The starting design was a 65-residue minibinder that laid a helix and the edge of a β-sheet against its target, an HTH marR-type domain-containing protein from Paracoccaceae. All structures and binding effects described here were computed from modelled interfaces, not measured.

Target sequence: MSMTHDNRAARHALIWTAACELGEFTYADLAARAEVSLSTVQNVVKAWLRQERAVELDKGPKRALRFRVVADGQVPAELRADGRKRRAETAQGNCWTAMRRLRSFTPTDIAAHASTDTCEVRRDFAQSYCQMLSRAGYLHVLKKALPGRREATYRLARNSGPLAPVERRVRAVYDPNESQITHVAGGL

Starting design: HHGEPREVELNIPLDPARPLSDEQHLELIMAELNRARREYGMRELLDITVVSGPDHLHLTVIYRR

Predicted complex (target, then binder):
């Protein structure tokens, strides 16, 4: 995945790196080092404090709030406005969310509704995902595709919940002495 | 020596009223792969993917004869 699709996450990681380099910092120190607005820094540091990934220090001589990060090596999660941790966007997750909201849709509709500034969803990706979900029984086909003339139209047949159905790989162990597969494993 | 890769889709019916464990799903997949391997003459399995549907497991197998 190119960094252009994860600009928000990349910016957050740069702010964290700057905080680690500073050691101790005020909001102004961090905003200057990371080259972001003061309000961005305040929001980011408040989220780190809620997650105990930063601590507030005693005030300095000028009464400015000072902070230090808890450097465990991993970048903290971003938080949503409601305080929940932000999951990484995926193209499949965004497509599934769109399918759960729309009454009916084409792959073009899904690509448009699933695309965000940080996660582009191309029509051909949405088309493949619609076809996969239809074969697995999650979608009804309302109108079949006519190649070169129209896309298929679908409706959600089964809304199993907020997490996107996914394809999993399975591995098989073949024993030629027994002429059969003797074991199957996978990330089911 | 190498034939063209081929694709087959397999469906394993599930009873929605009788949920199975992940291990039981893998056993069903193993049995179906052995059946399909013989039916389609699969000499080499290249890729096996599964989507768990509401009333079946949908398998896609890429293979060579």
């Amino acid at each position: 995945m190119s960094m252009t699709h994860d600009n928000r996450a990349a910016r957050h990681a740069l702010i964290w790196t700057a905080a680690c380099e500073l050691g101790e910092f005020t909001y102004a120190d961090l905003a200057a080092r990371a080259e972001v607005s003061l309000s961005t820094v305040q929001n980011v540091v408040k989220a780190w404090l809620r997650q105990e990934r930063a601590v507030e220090l005693d005030k300095g001589p000028k009464r400015a709030l000072r902070f230090r990060v808890v450097a465990d090596g991993q970048v903290p999660a971003e938080l949503r406005a409601d305080g929940r941790k932000r999951r990484a966007e995926t193209a499949q997750g965004n497509c599934w969310t769109a399918m759960r909201r729309l009454r009916s849709f084409t792959p073009t509709d899904i690509a448009a509704h699933a695309s965000t500034d940080t996660c582009e969803v191309r029509r051909d990706f949405a088309q493949s995902y619609c076809q996969m979900l239809s074969r697995a029984g999650y979608l009804h086909v309302l109108k079949k595709a006519l190649p070169g003339r129209r896309e298929a139209t679908y409706r959600l047949a089964r809304n199993s919940g907020p997490l996107a159905p996914v394809e999993r790989r399975v591995r098989a162990v073949y024993d030629p002495n027994e002429s059969q597969i003797t074991h199957v494993a996978g990330g089911l | 020596h190498h034939g063209e890769p081929r694709e087959v889709e397999l469906n394993i019916p599930l009873d929605p009223a009788r949920p199975l464990s992940d291990e039981q799903h893998l056993e069903l997949i193993m049995a179906e792969l052995n059946r399909a391997r013989r039916e389609y003459g699969m000499r080499e399995l290249l890729d096996i993917t599964v989507v768990s549907g509401p009333d079946h497991l949908h398998l896609t197998v890429i293979y060579r004869r």

The binder's second strand paired with a target strand, through backbone hydrogen bonds from I48 and V50 to target V170 and R168. Along the binder helix, L26, M30, L33 and N34 covered the target stretch from Q180 to L188. Binder P54, H56 and H58 gathered around target residues R135 to Y138, while binder E9 and D47 formed salt bridges with target R135 and R169, respectively. Each step mutated the best design so far, called the template.

Step 1 made H25K, which was predicted to strengthen the interaction with the target. On the binder helix, histidine had only grazed target L188, whereas lysine packed against it, as did nearby binder I29. Lysine's long, flexible hydrocarbon stem may have suited the leucine better than a short ring did. H25K was carried forward.

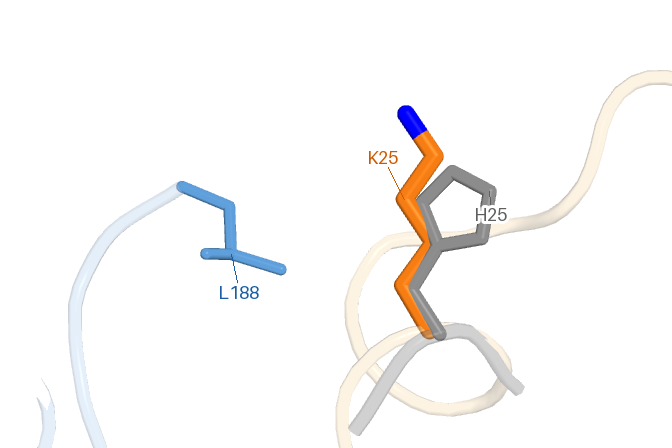
H25K beside target L188, with the old side chain in gray, the new one in orange and the target in blue. The close-ups each come from a single predicted structure, whose polar contacts are dashed; the discussion ignores those that don't recur across predictions.

In step 2, the E9A+I29F+R37T+D47A variant was expected to lose much of the template's affinity. It could not be placed reliably on the target, so only the old contacts offered clues. Binder D47 had formed a salt bridge with target R169, and binder R37 had reached target Y174 and the S179 backbone. The shorter replacements probably could do neither, although no single mutation could be blamed.

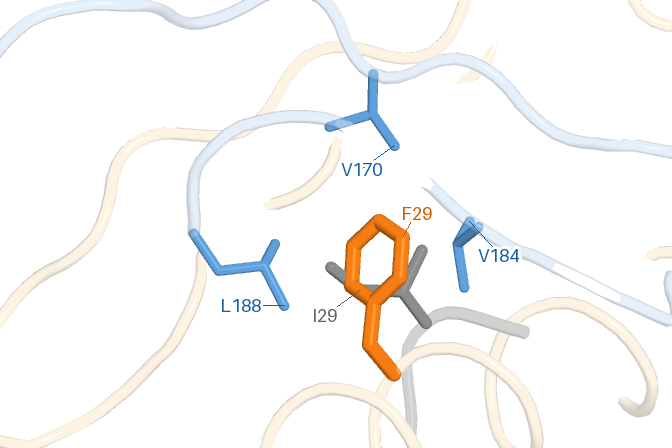
I29F with target V170, V184 and L188.

Step 3 tried L26R+R37L+I48A+V51A, which lost to the template on predicted affinity. On the binder helix, R26 gained a hydrogen bond to the backbone of target G186 but gave up packing against A185 and L188. Binder L37 traded the bond to target S179 for contact with I181. On the binder strand, A48 kept its backbone pairing but no longer packed against target V170, and A51 only skimmed its target neighbours. Thinner hydrophobic packing was a plausible cause.

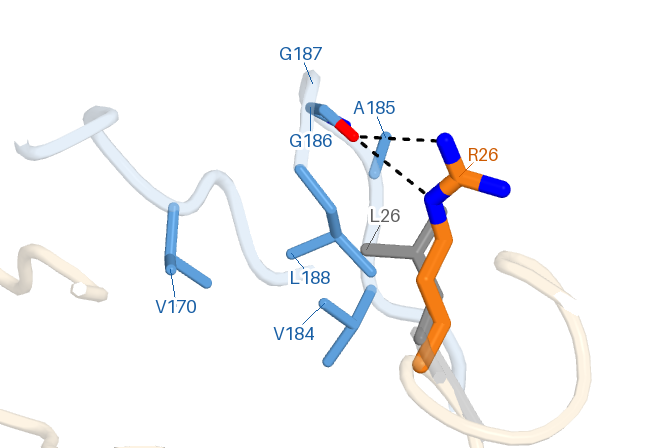
L26R with target V170 and the stretch from V184 to L188.

For N34H, in step 4, the model expected binding to fall sharply. From the binder helix, asparagine had nestled against target Q180 and I181 and hydrogen-bonded to the I181 backbone. With histidine, no dependable bound arrangement emerged. The bulkier ring presumably could not reproduce the amide's fit.

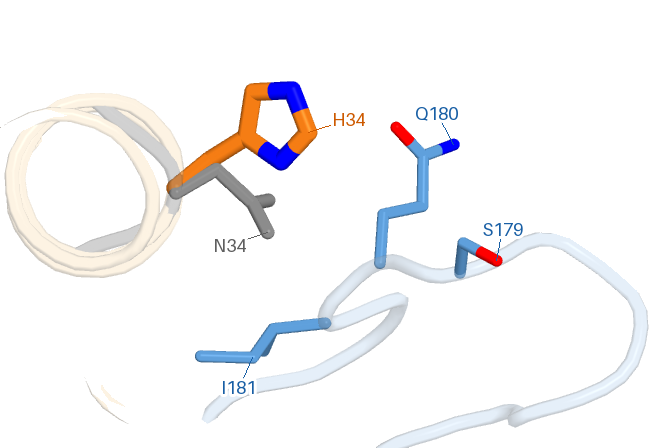
N34H laid onto the template's pose, with target S179, Q180 and I181.

In step 5, predicted binding by the R65Q variant resembled that of the template. Neither side chain made lasting contact with the target from the binder's C-terminus, which probably explained why removing the charge mattered little. The template was retained.

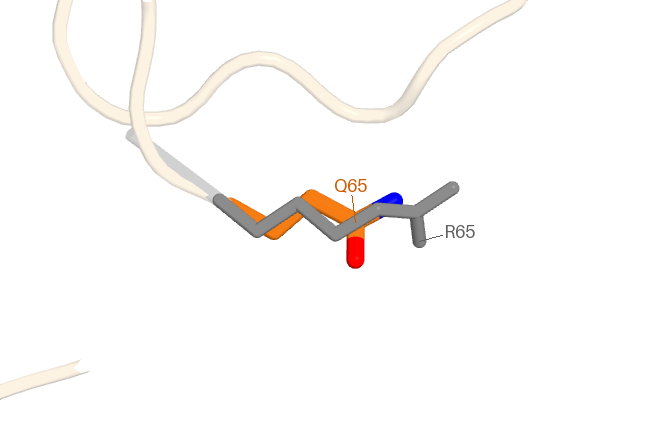
R65Q, with no target residue close enough to draw.

Step 6 made R43T, which was predicted to leave the interaction essentially alone. Although this position belonged to the binder's pairing strand, neither arginine nor threonine steadily engaged the target from it. The mutation was not kept.

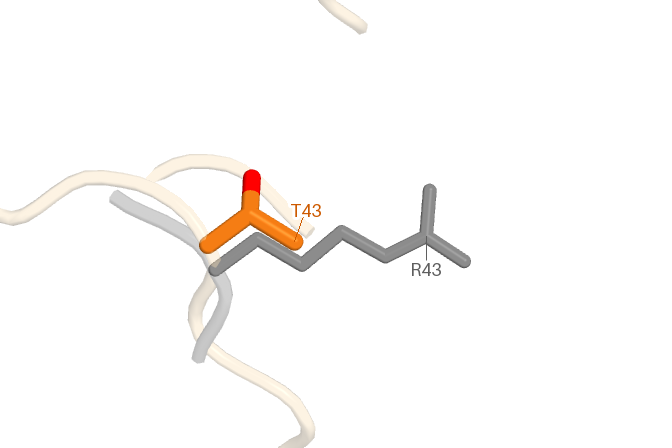
R43T, with no target residue near enough to show.

In step 7, the I48L+S52L+H56L+H58I variant was expected to lose a great deal of affinity. Binder L48 and L52 preserved their main-chain hydrogen bonds, and L48 added contact with target A172. On the binder's third strand, however, H56 had hydrogen-bonded to the backbone of target R135 and A136, and H58 to that of R135. Leucine and isoleucine side chains could make no such bonds. This was a likely source of the loss, though the histidines were never mutated alone.

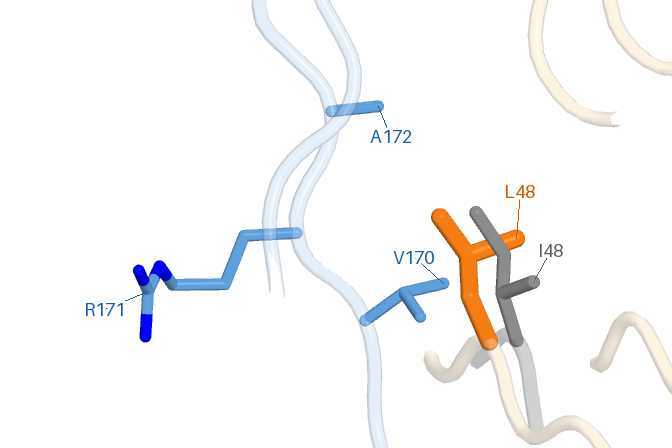
I48L with target V170, R171 and A172.

Step 8 tried E9L, which lost heavily to the template on computed affinity. This glutamate on the binder's first strand only brushed target R135 in the template, although the two had formed a salt bridge in the starting design. Leucine packed against R135, while binder H56 stopped packing against target A136. A negative charge near the arginine may have been worth more than the added nonpolar contact.

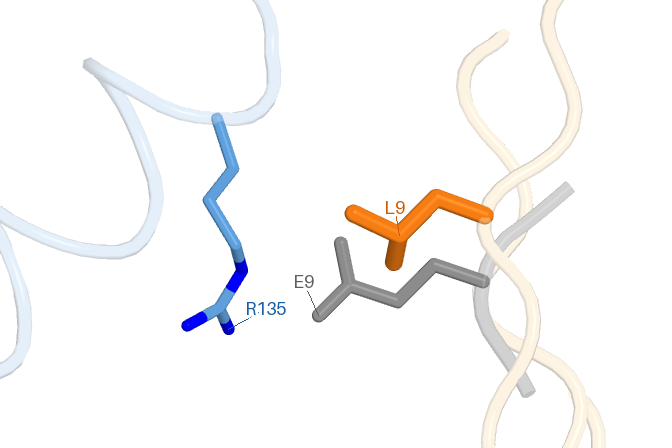
E9L with target R135.

For D22Q+N34M+L45M+G53R, in step 9, the model expected binding to fall steeply. No trustworthy complex was obtained. Binder D22, L45 and G53 had touched the target only lightly, but arginine in place of the loop glycine might have crowded target A136 and Y138. N34M also removed the amide that bonded to target I181. These effects could not be separated.

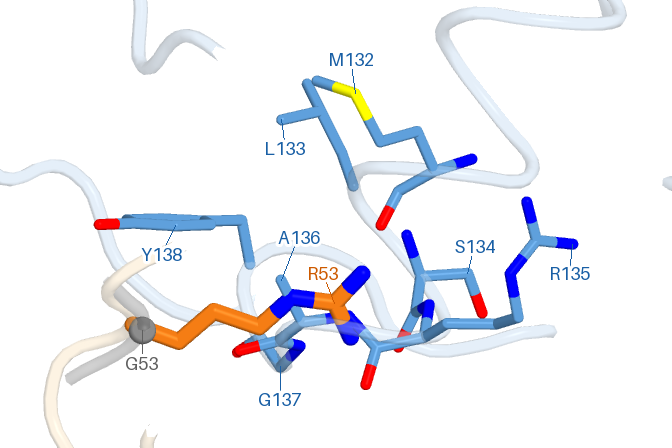
G53R laid onto the template's pose, with target residues M132 to Y138.

In step 10, modelled binding by the I29L variant trailed that of the template. Both isomers packed against target L188 from the binder helix, so the contacts did not explain the difference.

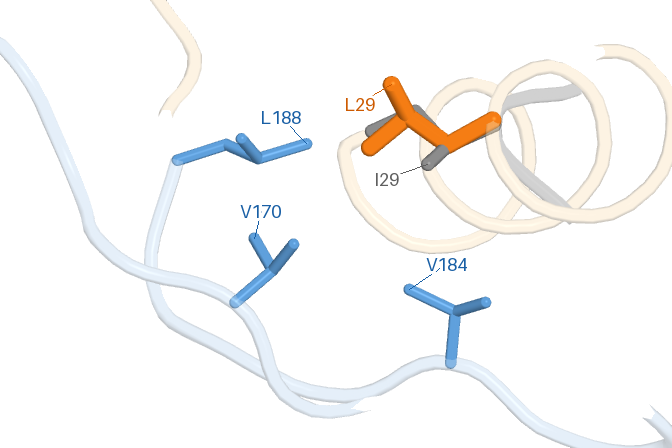
I29L with target V170, V184 and L188.

Step 11 made I29G+N34D+D47E+V50E, which was predicted to weaken the interaction greatly. The variant's position on the target was left uncertain. V50E put a charge where valine had rested against the nonpolar target residues V170 and L188, and I29G removed a neighbouring hydrophobic side chain. N34D also took away a hydrogen-bond donor. Any of these could have contributed.

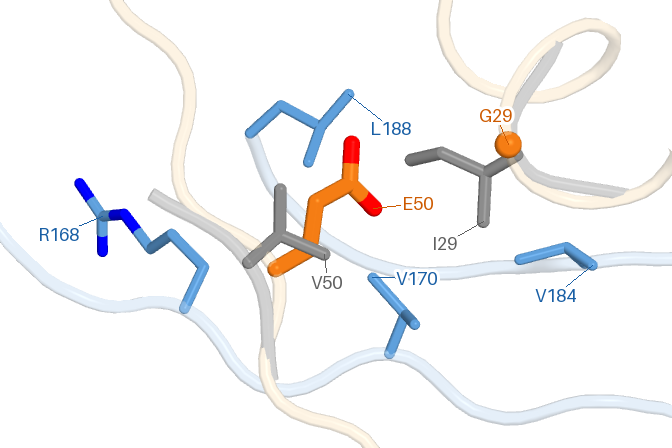
V50E and I29G laid onto the template's pose, with target R168, V170, V184 and L188.

In step 12, the P54R variant was expected to suffer a large loss of affinity. Proline in this binder loop had fitted against target G137, Y138 and R158. Arginine gave up that packing and brought its positive charge close to R158, suggesting that repulsion compounded the poorer fit.

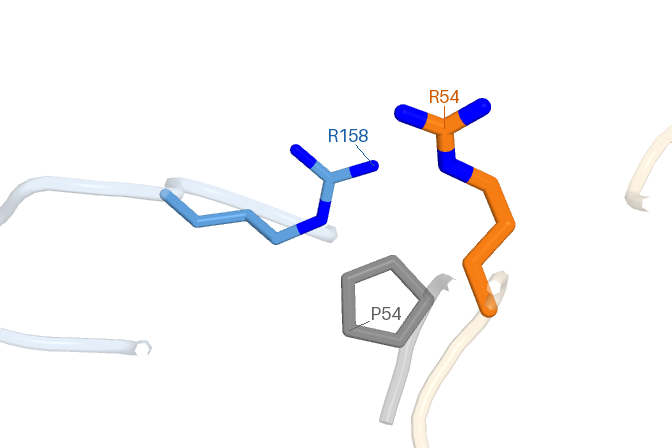
P54R with target R158, the old binder laid onto the new pose.

Step 13 tried E9D+L26M+I48R+P54E, which lost to the template on predicted affinity by a wide margin. The model found no convincing way to seat it. I48R placed a charge where isoleucine had met target V170, and P54E removed the proline, both plausible liabilities. Whether glutamate alone would suit target R158 remained unknown.

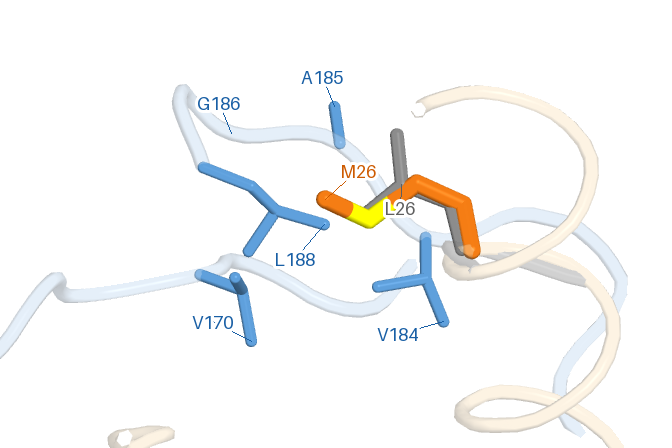
L26M laid onto the template's pose, with target V170, V184, A185, G186 and L188.

For N34S, in step 14, the model expected binding to drop markedly. This variant also lacked a reliable placement. Serine was small and able to hydrogen-bond, but perhaps too short to reach the backbone of target I181. Together with N34H, it suggested that the site needed asparagine's particular length and geometry.

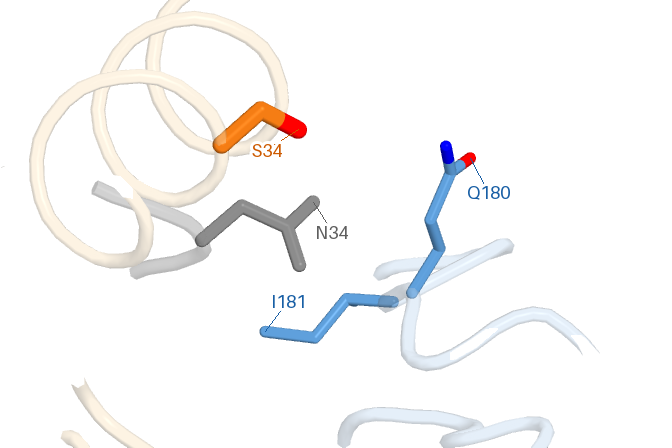
N34S with target Q180 and I181.

In step 15, predicted binding by the L14I+M30R+E44Q+R65Q variant surpassed that of the template. On the binder helix, R30 kept methionine's packing along target I181 to V184 and added a hydrogen bond to the I181 backbone. Binder R37 gained a hydrogen bond to target Y174, and binder I29 shifted from target L188 to V184. The other mutated positions made no lasting target contact, and R65Q alone had been neutral. M30R was therefore the likeliest contributor, though it was never isolated. All four mutations were kept.

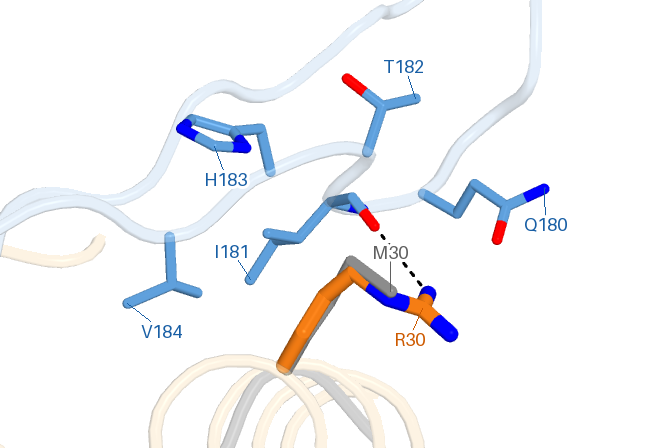
M30R with target Q180, I181, T182, H183 and V184.

The best design overall thus carried L14I+H25K+M30R+E44Q+R65Q. It was predicted to bind far better than the starting design, and its interface was modelled with confidence.

Final design: HHGEPREVELNIPIDPARPLSDEQKLELIRAELNRARREYGMRQLLDITVVSGPDHLHLTVIYRQ

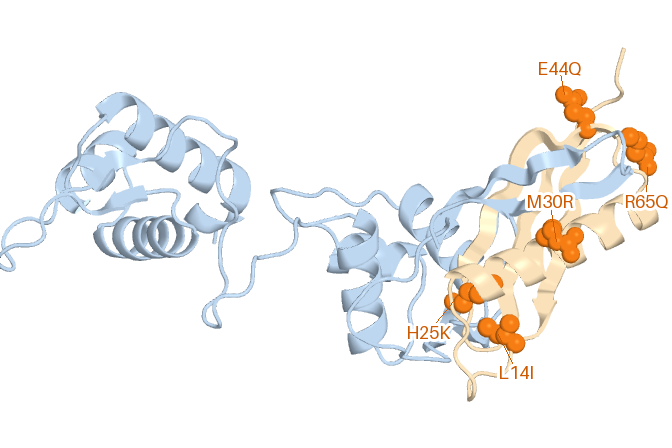
The final complex, with the target in pale blue, the binder in pale orange and side chains that differ from the start as orange spheres.

Against this target, the predictions favored a binder strand paired with target R168 and V170, carrying nonpolar side chains at binder positions 48, 50 and 51. On the binder helix they favored asparagine at 34, isoleucine over leucine at 29, and long side chains with nonpolar stems and charged tips: lysine at 25 and probably arginine at 30. Around target R135 and R158, they favored binder E9 and P54. Evidence for the nonpolar strand residues, and for binder L26, R37, D47, H56 and H58, came only from combined mutations. The predictions argued against replacing binder N34, swapping the acid near target R135 for a nonpolar residue, or setting a positive charge beside target R158, and more tentatively against pressing any charge onto target V170.